Biochemist: Our target is the transcription antitermination protein NusB from Deferribacter, and the binder is a nanobody. The target's sequence, possibly one domain of the protein, is: MKLKSIAREKAFKMLYQAEMTNFKPDRLIKQFWELDEEKNEKVKLLANKLFRLVIDKKGYADDIISKYLKEGWTFERLTETVKNTLRLGIAELFNTETPVYAILDEYTTLAKKYEDEKAASFVNGVLEKIRKDFNIERG
The starting nanobody, numbered straight along the chain rather than by an antibody scheme, is: QVQLQESGGGLVQPGGSLRLSCAASGTSLSDLFVGWYRQAPGKERELVASISPNGNTFYAESVEGRFTISRDNVKNTLYLQMNSLKPEDTAMYYCRDIPSGSWGQGTQVTVSS

This is the structural model for those sequences.
Amino acid sequence: MKLKSIAREKAFKMLYQAEMTNFKPDRLIKQFWELDEEKNEKVKLLANKLFRLVIDKKGYADDIISKYLKEGWTFERLTETVKNTLRLGIAELFNTETPVYAILDEYTTLAKKYEDEKAASFVNGVLEKIRKDFNIERG
Amino acid sequence: QVQLQESGGGLVQPGGSLRLSCAASGTSLSDLFVGWYRQAPGKERELVASISPNGNTFYAESVEGRFTISRDNVKNTLYLQMNSLKPEDTAMYYCRDIPSGSWGQGTQVTVSS
Repeated sequence: MKLKSIAREKAFKMLYQAEMTNFKPDRLIKQFWELDEEKNEKVKLLANKLFRLVIDKKGYADDIISKYLKEGWTFERLTETVKNTLRLGIAELFNTETPVYAILDEYTTLAKKYEDEKAASFVNGVLEKIRKDFNIERG
Repeated sequence: QVQLQESGGGLVQPGGSLRLSCAASGTSLSDLFVGWYRQAPGKERELVASISPNGNTFYAESVEGRFTISRDNVKNTLYLQMNSLKPEDTAMYYCRDIPSGSWGQGTQVTVSS
């Protein structure tokens, strides 16, 4: 498993824990690694960067997600898996040089792993529409 | 259908400032996801800054700290304040209602000594 894929999955788990606690980011990061078995420091640094990027840009990302939901859907009805894969995908689309195809593939794969094919299809569709509408074409 | 008209471009020396305007009609800017894009010769259009309906903003790394996006809901106008301008900021600048995909005519910004 590649270092970046592992780091993305760790950041995804950190986001779930952030929702379940009121910890400030520094405390949550410290507690997460105390309980996790990861030994690769590059993975930890990458995961921490992704987690902080999402937290720093959460309001903007959540506004985008809310705009791109199908009629009749509300942000609050999305599962934590769908919310957090979309938040990470948006954070990488807007704030990194990661190729678009890699971003969509990684977060679609996480949505499938932690939920199901319907969640994966939904995450892929929403990220692709965001990518297209915001004219993000690297890759 | 929203209609957008850019203005405020021009020729400016490095280190100078410009303020771009984007007048909107047909709907309220407060309901829109709007932003500024730019296109330098031979390059693709890139997002420079955007503002959500709730007022959350995004800035490209190349302009963060130098450019400020804002809107005036009374005048229904989007602004881009551009400070500390560099030659690499030379481009055609467009405002856009991002979900609709519509582009305006653009306003040219040229930064030259």
Where does the nanobody sit?

Structural biologist: Mostly on a helical stretch of the target from Lys57 to Tyr68, with Phe94 and Asn95 on one side and Asp133, Phe134 and Asn135 on another. The binder's Phe33, in CDR1, lies against Tyr60, Asp63, Ile64, Lys67 and Phe134. CDR2 gathers around Asp63 and Tyr60, while CDR3 reaches Asp133 and Phe134. All of this is computed, not measured: the poses are modelled, and each change is judged by how a structure prediction model scores the resulting interface.

Biochemist: Trial 1 is I98D, in CDR3. What does the isoleucine do beforehand?

Structural biologist: Ile98 rests its nonpolar side chain on the target's Phe134. The replacement falls far behind in the prediction, so the starting design remains the incumbent. The model no longer settles on a clear binding pose, so Asp98 has no contacts we can trust. A likely reason is that a negative charge is poorly suited to a spot that was pressing against an aromatic ring.

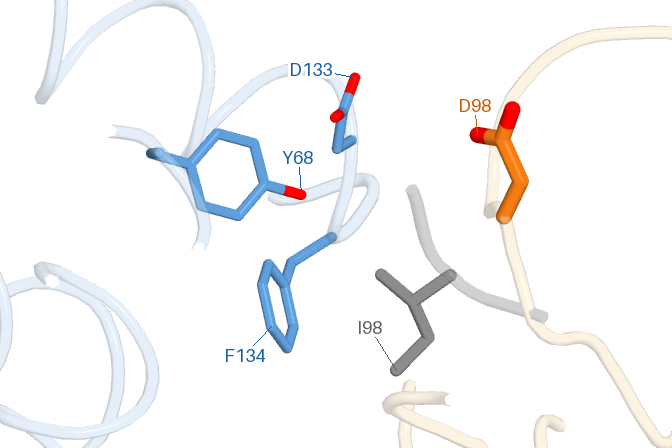
I98D laid onto the earlier design's pose, with the old side chain in gray, the new one in orange and the target's Tyr68, Asp133 and Phe134 in blue. Each close-up shows one of several predicted models, with close polar atoms joined by dashes; only those that persist from model to model count as bonds in the text.

Biochemist: Trial 2 changes two CDR3 residues together, R96Q and P99N. What is at stake?

Structural biologist: Arg96 uses its side chain to hydrogen-bond to the backbone of the target's Asp133, and Pro99 lies against Lys67. Predicted affinity decreases sharply with the pair, and the incumbent stays. Neither new residue has a dependable position. Glutamine is still polar but lacks arginine's charge and reach, which may matter here, though the pair can't tell us which replacement does the damage.

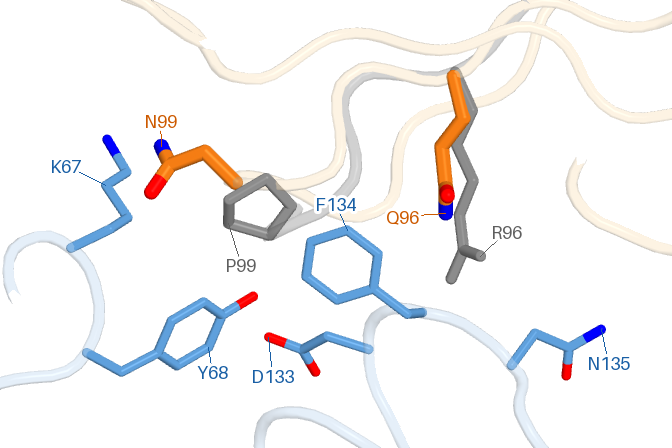
P99N and R96Q laid onto the earlier design's pose, near the target's Lys67, Tyr68, Asp133, Phe134 and Asn135.

Biochemist: Trial 3 pairs S50D in CDR2 with R96Y in CDR3. Ser50 is small and polar; what does it touch?

Structural biologist: It hydrogen-bonds to the target's Tyr60, while Arg96 holds the Asp133 backbone as before. This pair is predicted to be strongly harmful, and the incumbent is kept. The binding pose is again lost. Arg96 gives up its positive charge beside an acidic residue, a plausible part of the problem, but the share owed to Asp50 stays unknown.

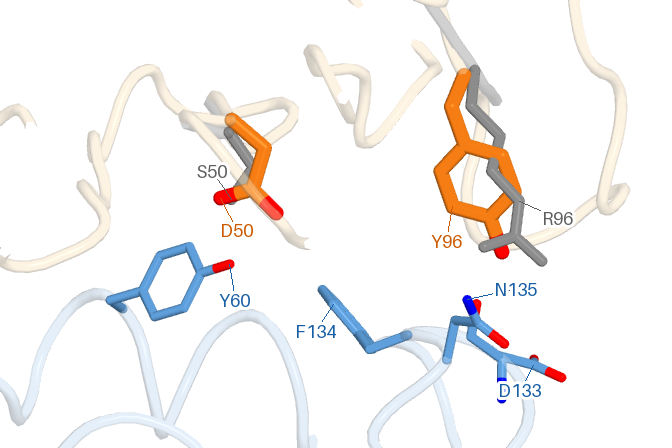
R96Y and S50D laid onto the earlier design's pose, near the target's Tyr60, Asp133, Phe134 and Asn135.

Biochemist: Trial 4 is a single replacement in CDR2, N54H. Does Asn54 have a clear job?

Structural biologist: Yes, it hydrogen-bonds to the target's Asp63 and sits against it. With histidine the design drops far behind in the prediction, so it is not carried forward. The model offers no reliable placement for His54. Histidine can also hydrogen-bond, so the contacts alone don't explain so large a loss.

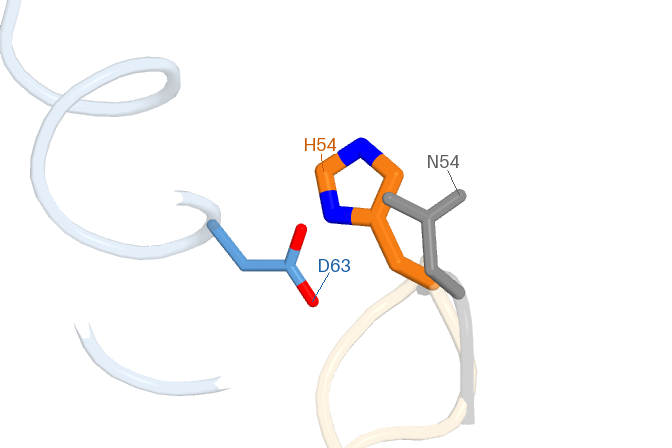
N54H laid onto the earlier design's pose, beside the target's Asp63.

Biochemist: Trial 5 is L32N, in CDR1. Is Leu32 part of the interface?

Structural biologist: Not in any steady way; it has no lasting contact with the target. The asparagine version comes out ahead in the prediction and becomes the incumbent. Asn32 makes only a faint contact with the target's Lys67. A polar side chain probably suits the neighbourhood of a charged lysine better than a greasy one does, although so light a touch is thin evidence.

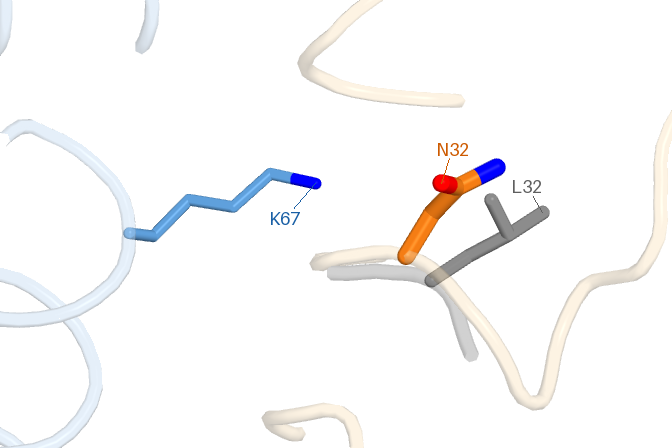
L32N, close to the target's Lys67.

Biochemist: Trial 6 combines F33M in CDR1 with S52I in CDR2. Both positions look busy.

Structural biologist: They are. Phe33 spans Tyr60, Asp63, Ile64, Lys67 and Phe134 on the target, and Ser52 hydrogen-bonds to Asp63 while resting on it. Together the replacements are predicted to be very harmful, and the incumbent with Asn32 stands. No trustworthy pose remains. Isoleucine's side chain cannot hydrogen-bond to Asp63 as serine's does, which may contribute, but Met33 changes at the same time and the two effects can't be separated.

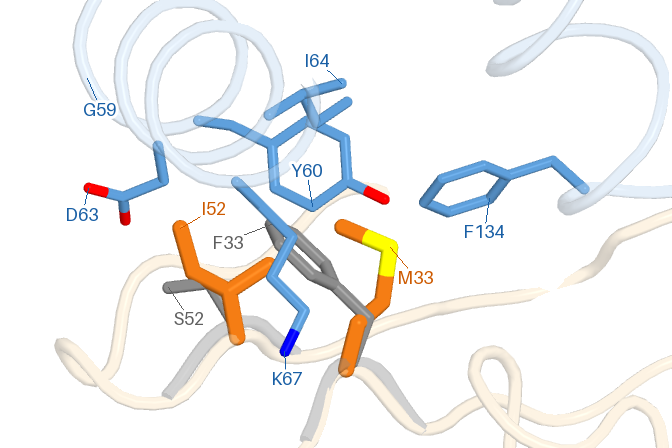
F33M and S52I laid onto the earlier design's pose, near the target's Gly59, Tyr60, Asp63, Ile64, Lys67 and Phe134.

Biochemist: Trial 7 is N56K in CDR2. With Asp63 nearby, a lysine sounds reasonable.

Structural biologist: Asn56 already hydrogen-bonds to Asp63 and lies over the target's Gly59 and Tyr60. Even so, predicted affinity decreases by a large margin with lysine, and the incumbent doesn't change. The pose becomes unclear, so we can't say where Lys56 points. Nothing in the contacts explains the loss; being near an acid is evidently not enough to make a positive charge welcome.

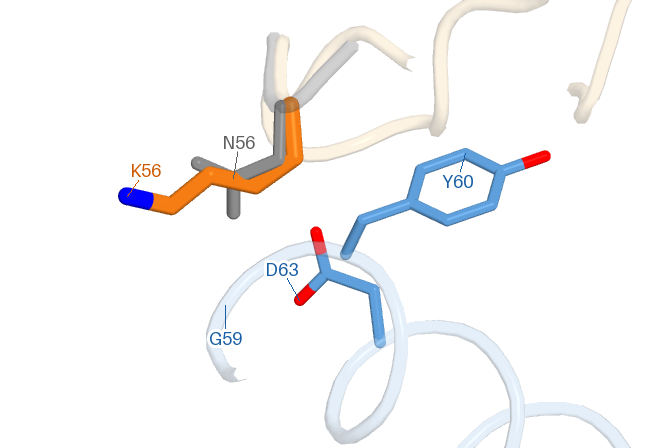
N56K laid onto the earlier design's pose, near the target's Gly59, Tyr60 and Asp63.

Biochemist: Trial 8 returns to CDR3 with R96F alone. Could an aromatic ring replace the arginine?

Structural biologist: Arg96 still has its side-chain hydrogen bond to the backbone of Asp133. Phenylalanine puts the design far behind in the prediction, and it is set aside. The binding pose goes with it. Here position 96 is tested by itself, and the likely reason is simple: phenylalanine has neither the charge nor the hydrogen-bonding ability of arginine.

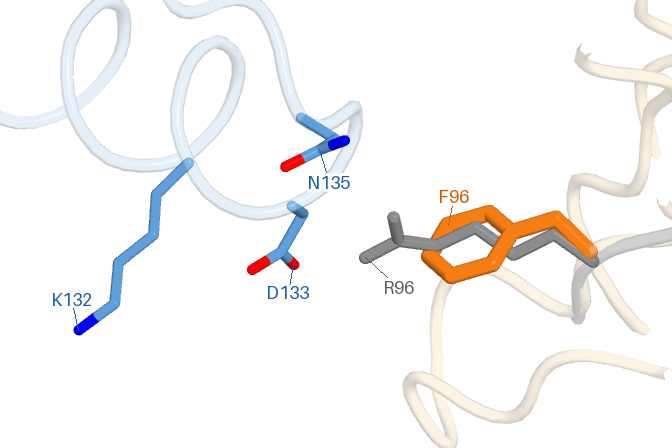
R96F laid onto the earlier design's pose, near the target's Lys132, Asp133 and Asn135.

Biochemist: Trial 9 has F33Y and R96H. Tyrosine differs from phenylalanine by one hydroxyl, and histidine keeps some polarity.

Structural biologist: The starting contacts are the same: Phe33 against Tyr60, Asp63, Ile64, Lys67 and Phe134, and Arg96 on the Asp133 backbone. The pair is predicted to be severely harmful, leaving the incumbent in place. Neither new side chain can be placed with confidence. Histidine is shorter than arginine and often uncharged, so it may be a weak substitute, but whether Tyr33 is tolerated remains open.

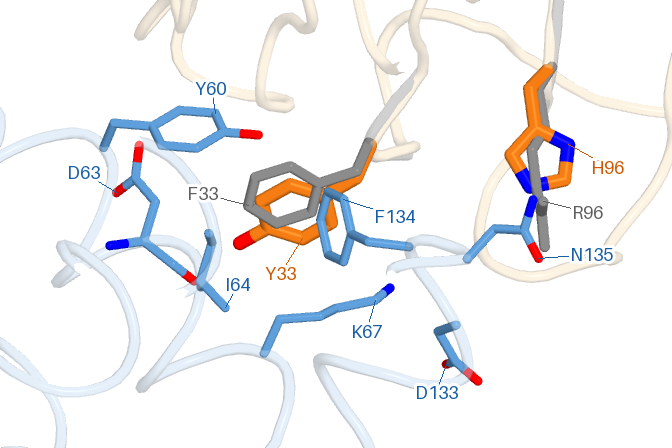
F33Y and R96H laid onto the earlier design's pose, near the target's Tyr60, Asp63, Ile64, Lys67, Asp133, Phe134 and Asn135.

Biochemist: Trial 10 joins two CDR2 replacements, N54R and F58H. Position 54 has already seen a histidine.

Structural biologist: Asn54 hydrogen-bonds to Asp63, and Phe58 lies against the target's Tyr60 and Phe94. This pair comes out ahead in the prediction and becomes the incumbent. Arg54 stays against Asp63 and now forms a salt bridge with it, while His58 keeps both of the old aromatic neighbours. The opposite charges at position 54 offer a likely reason, but the gain belongs to the pair.

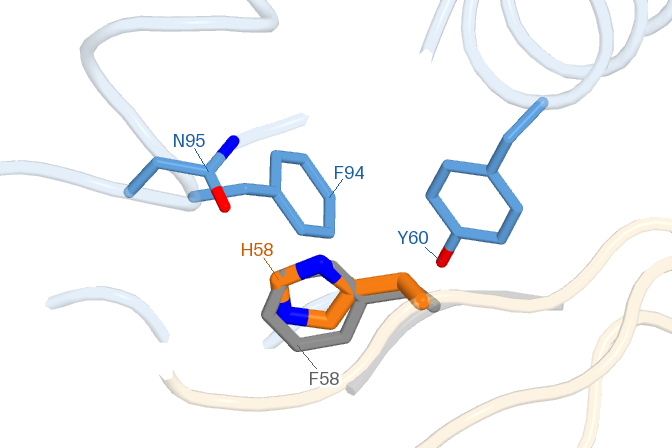
F58H, near the target's Tyr60, Phe94 and Asn95.

Biochemist: Trial 11 is I98V, one carbon shorter in CDR3. What is Ile98 touching now?

Structural biologist: In the current incumbent it meets both Asp133 and Phe134. The replacement is predicted to be harmless: the two designs are about level, so the incumbent keeps its isoleucine. Val98 touches the same two residues, which fits a small change between nonpolar side chains.

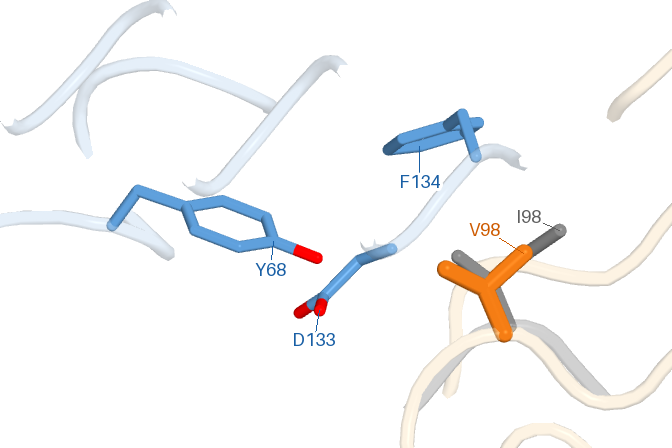
I98V, near the target's Tyr68, Asp133 and Phe134.

Biochemist: Trial 12 keeps that I98V and adds F33I. Can CDR1 do without its aromatic ring?

Structural biologist: Phe33 still covers Tyr60, Asp63, Ile64, Lys67 and Phe134. Again the prediction shows no real difference, and the incumbent is retained, with Phe33 and Ile98. Ile33 gives up Tyr60 and Asp63, keeps Ile64, Lys67 and Phe134, and picks up Tyr68. Val98 holds its usual contacts. The surviving nonpolar contact may be enough to offset the smaller side chain.

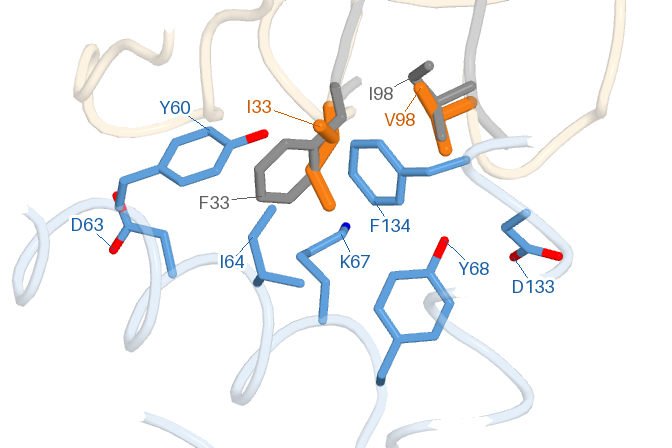
F33I and I98V, near the target's Tyr60, Asp63, Ile64, Lys67, Tyr68, Asp133 and Phe134.

Biochemist: Trial 13 tries F33R by itself, a long, charged side chain in the same place.

Structural biologist: The contacts at risk are the same five that Phe33 makes. Predicted affinity decreases heavily, and the incumbent remains. The model loses its clear pose. A positive charge probably sits badly where the binder has been covering Ile64 and Phe134, with the target's own Lys67 close by.

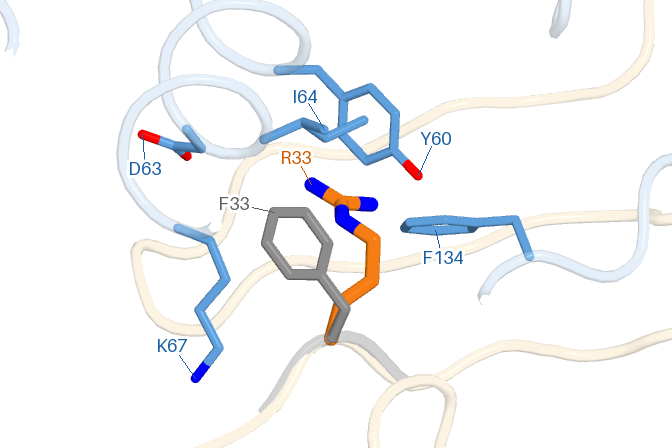
F33R laid onto the earlier design's pose, near the target's Tyr60, Asp63, Ile64, Lys67 and Phe134.

Biochemist: Trial 14 brings F33I together with N56Y, while Ile98 stays. What might each one give up?

Structural biologist: Phe33 has its five contacts, and Asn56 has Gly59, Tyr60 and the hydrogen bond to Asp63. The combination is predicted to be helpful and becomes the incumbent. Ile33 keeps Ile64, Lys67 and Phe134. Tyr56 stays on Gly59 and Tyr60 but loses the bond to Asp63. Elsewhere, the binder's Pro53 now touches Asp63, Arg54 adds a backbone hydrogen bond to it, and the binder's Glu64 loses a salt bridge with the target's Lys57. Tyr56's ring beside Tyr60 may help, but the credit is shared.

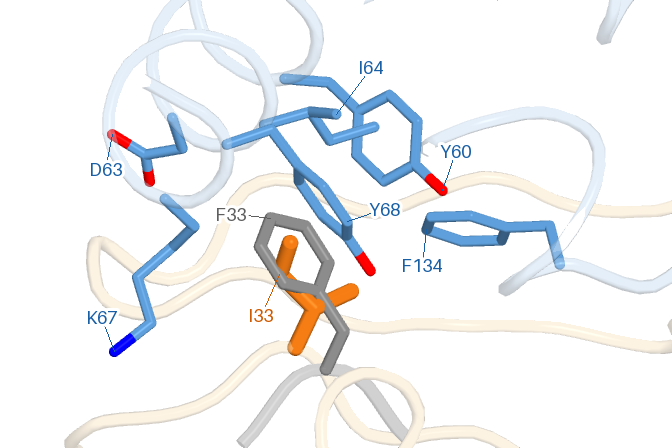
F33I, near the target's Tyr60, Asp63, Ile64, Lys67, Tyr68 and Phe134.

Biochemist: Trial 15 pairs N32Y in CDR1 with H58Q in CDR2. What do those two do in the incumbent?

Structural biologist: Asn32 now hydrogen-bonds to Lys67, and His58 lies against Tyr60 and Phe94. The pair comes out behind in the prediction, plainly though not drastically, so the incumbent stands. Tyr32 loses steady contact with the target. Gln58 keeps both aromatic neighbours and even gains a hydrogen bond to Asn95. The lost Lys67 contact is a plausible cause, but the pair doesn't isolate it.

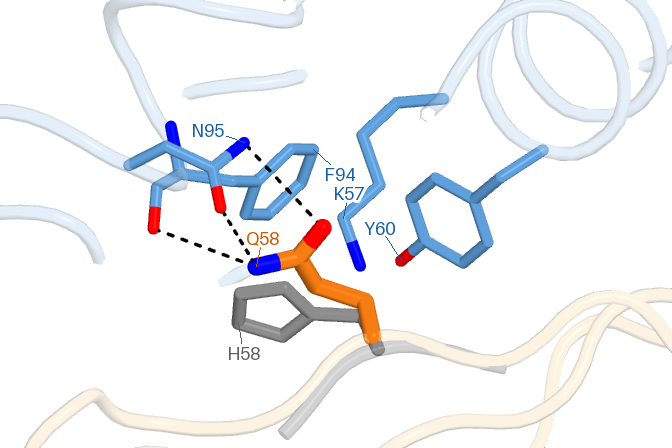
H58Q, near the target's Lys57, Tyr60, Phe94 and Asn95.

Biochemist: So which design finishes on top?

Structural biologist: The one from trial 14, predicted to be far ahead of the start. It carries L32N, F33I, N54R, N56Y and F58H, and its sequence is: QVQLQESGGGLVQPGGSLRLSCAASGTSLSDNIVGWYRQAPGKERELVASISPRGYTHYAESVEGRFTISRDNVKNTLYLQMNSLKPEDTAMYYCRDIPSGSWGQGTQVTVSS

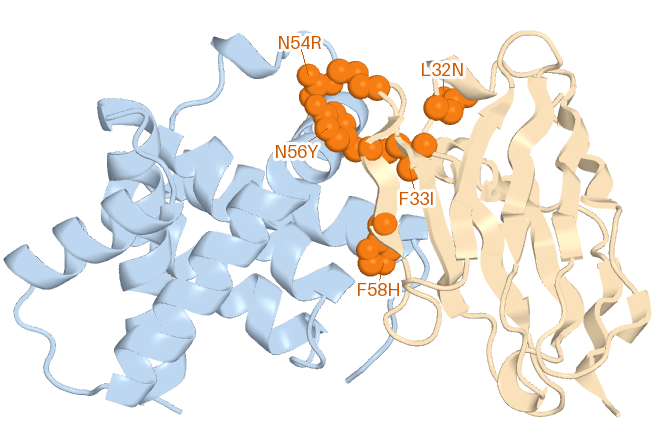
The whole final complex, with the target in pale blue, the binder in pale orange and the side chains that differ from the start as orange spheres.

Biochemist: What does this target want from a binder, then?

Structural biologist: The predictions favor a nonpolar side chain at position 98, against Phe134: isoleucine and valine are about equal there, and aspartate is not tolerated. They favor arginine at 96, beside Asp133. Phenylalanine alone fails there, and glutamine, tyrosine and histidine each fail in company.

At position 33, facing Ile64, Lys67 and Phe134, phenylalanine and isoleucine both work, while arginine should be avoided. Methionine and tyrosine appear only in failed pairs, so they remain doubtful.

Around Asp63, arginine at 54 looks favorable, though it arrives with His58, and histidine at 54 is a poor choice. Position 56 accepts tyrosine alongside Ile33 but not lysine, so positive charge near Asp63 has to be placed with care. Keeping the small, polar Ser50 and Ser52 is the cautious course, since each was changed only within a failing pair.

At 32, a small polar asparagine near Lys67 is favored over leucine, and tyrosine is suspect. At 58, histidine sits well against Tyr60 and Phe94, but its own contribution, like glutamine's, is never isolated.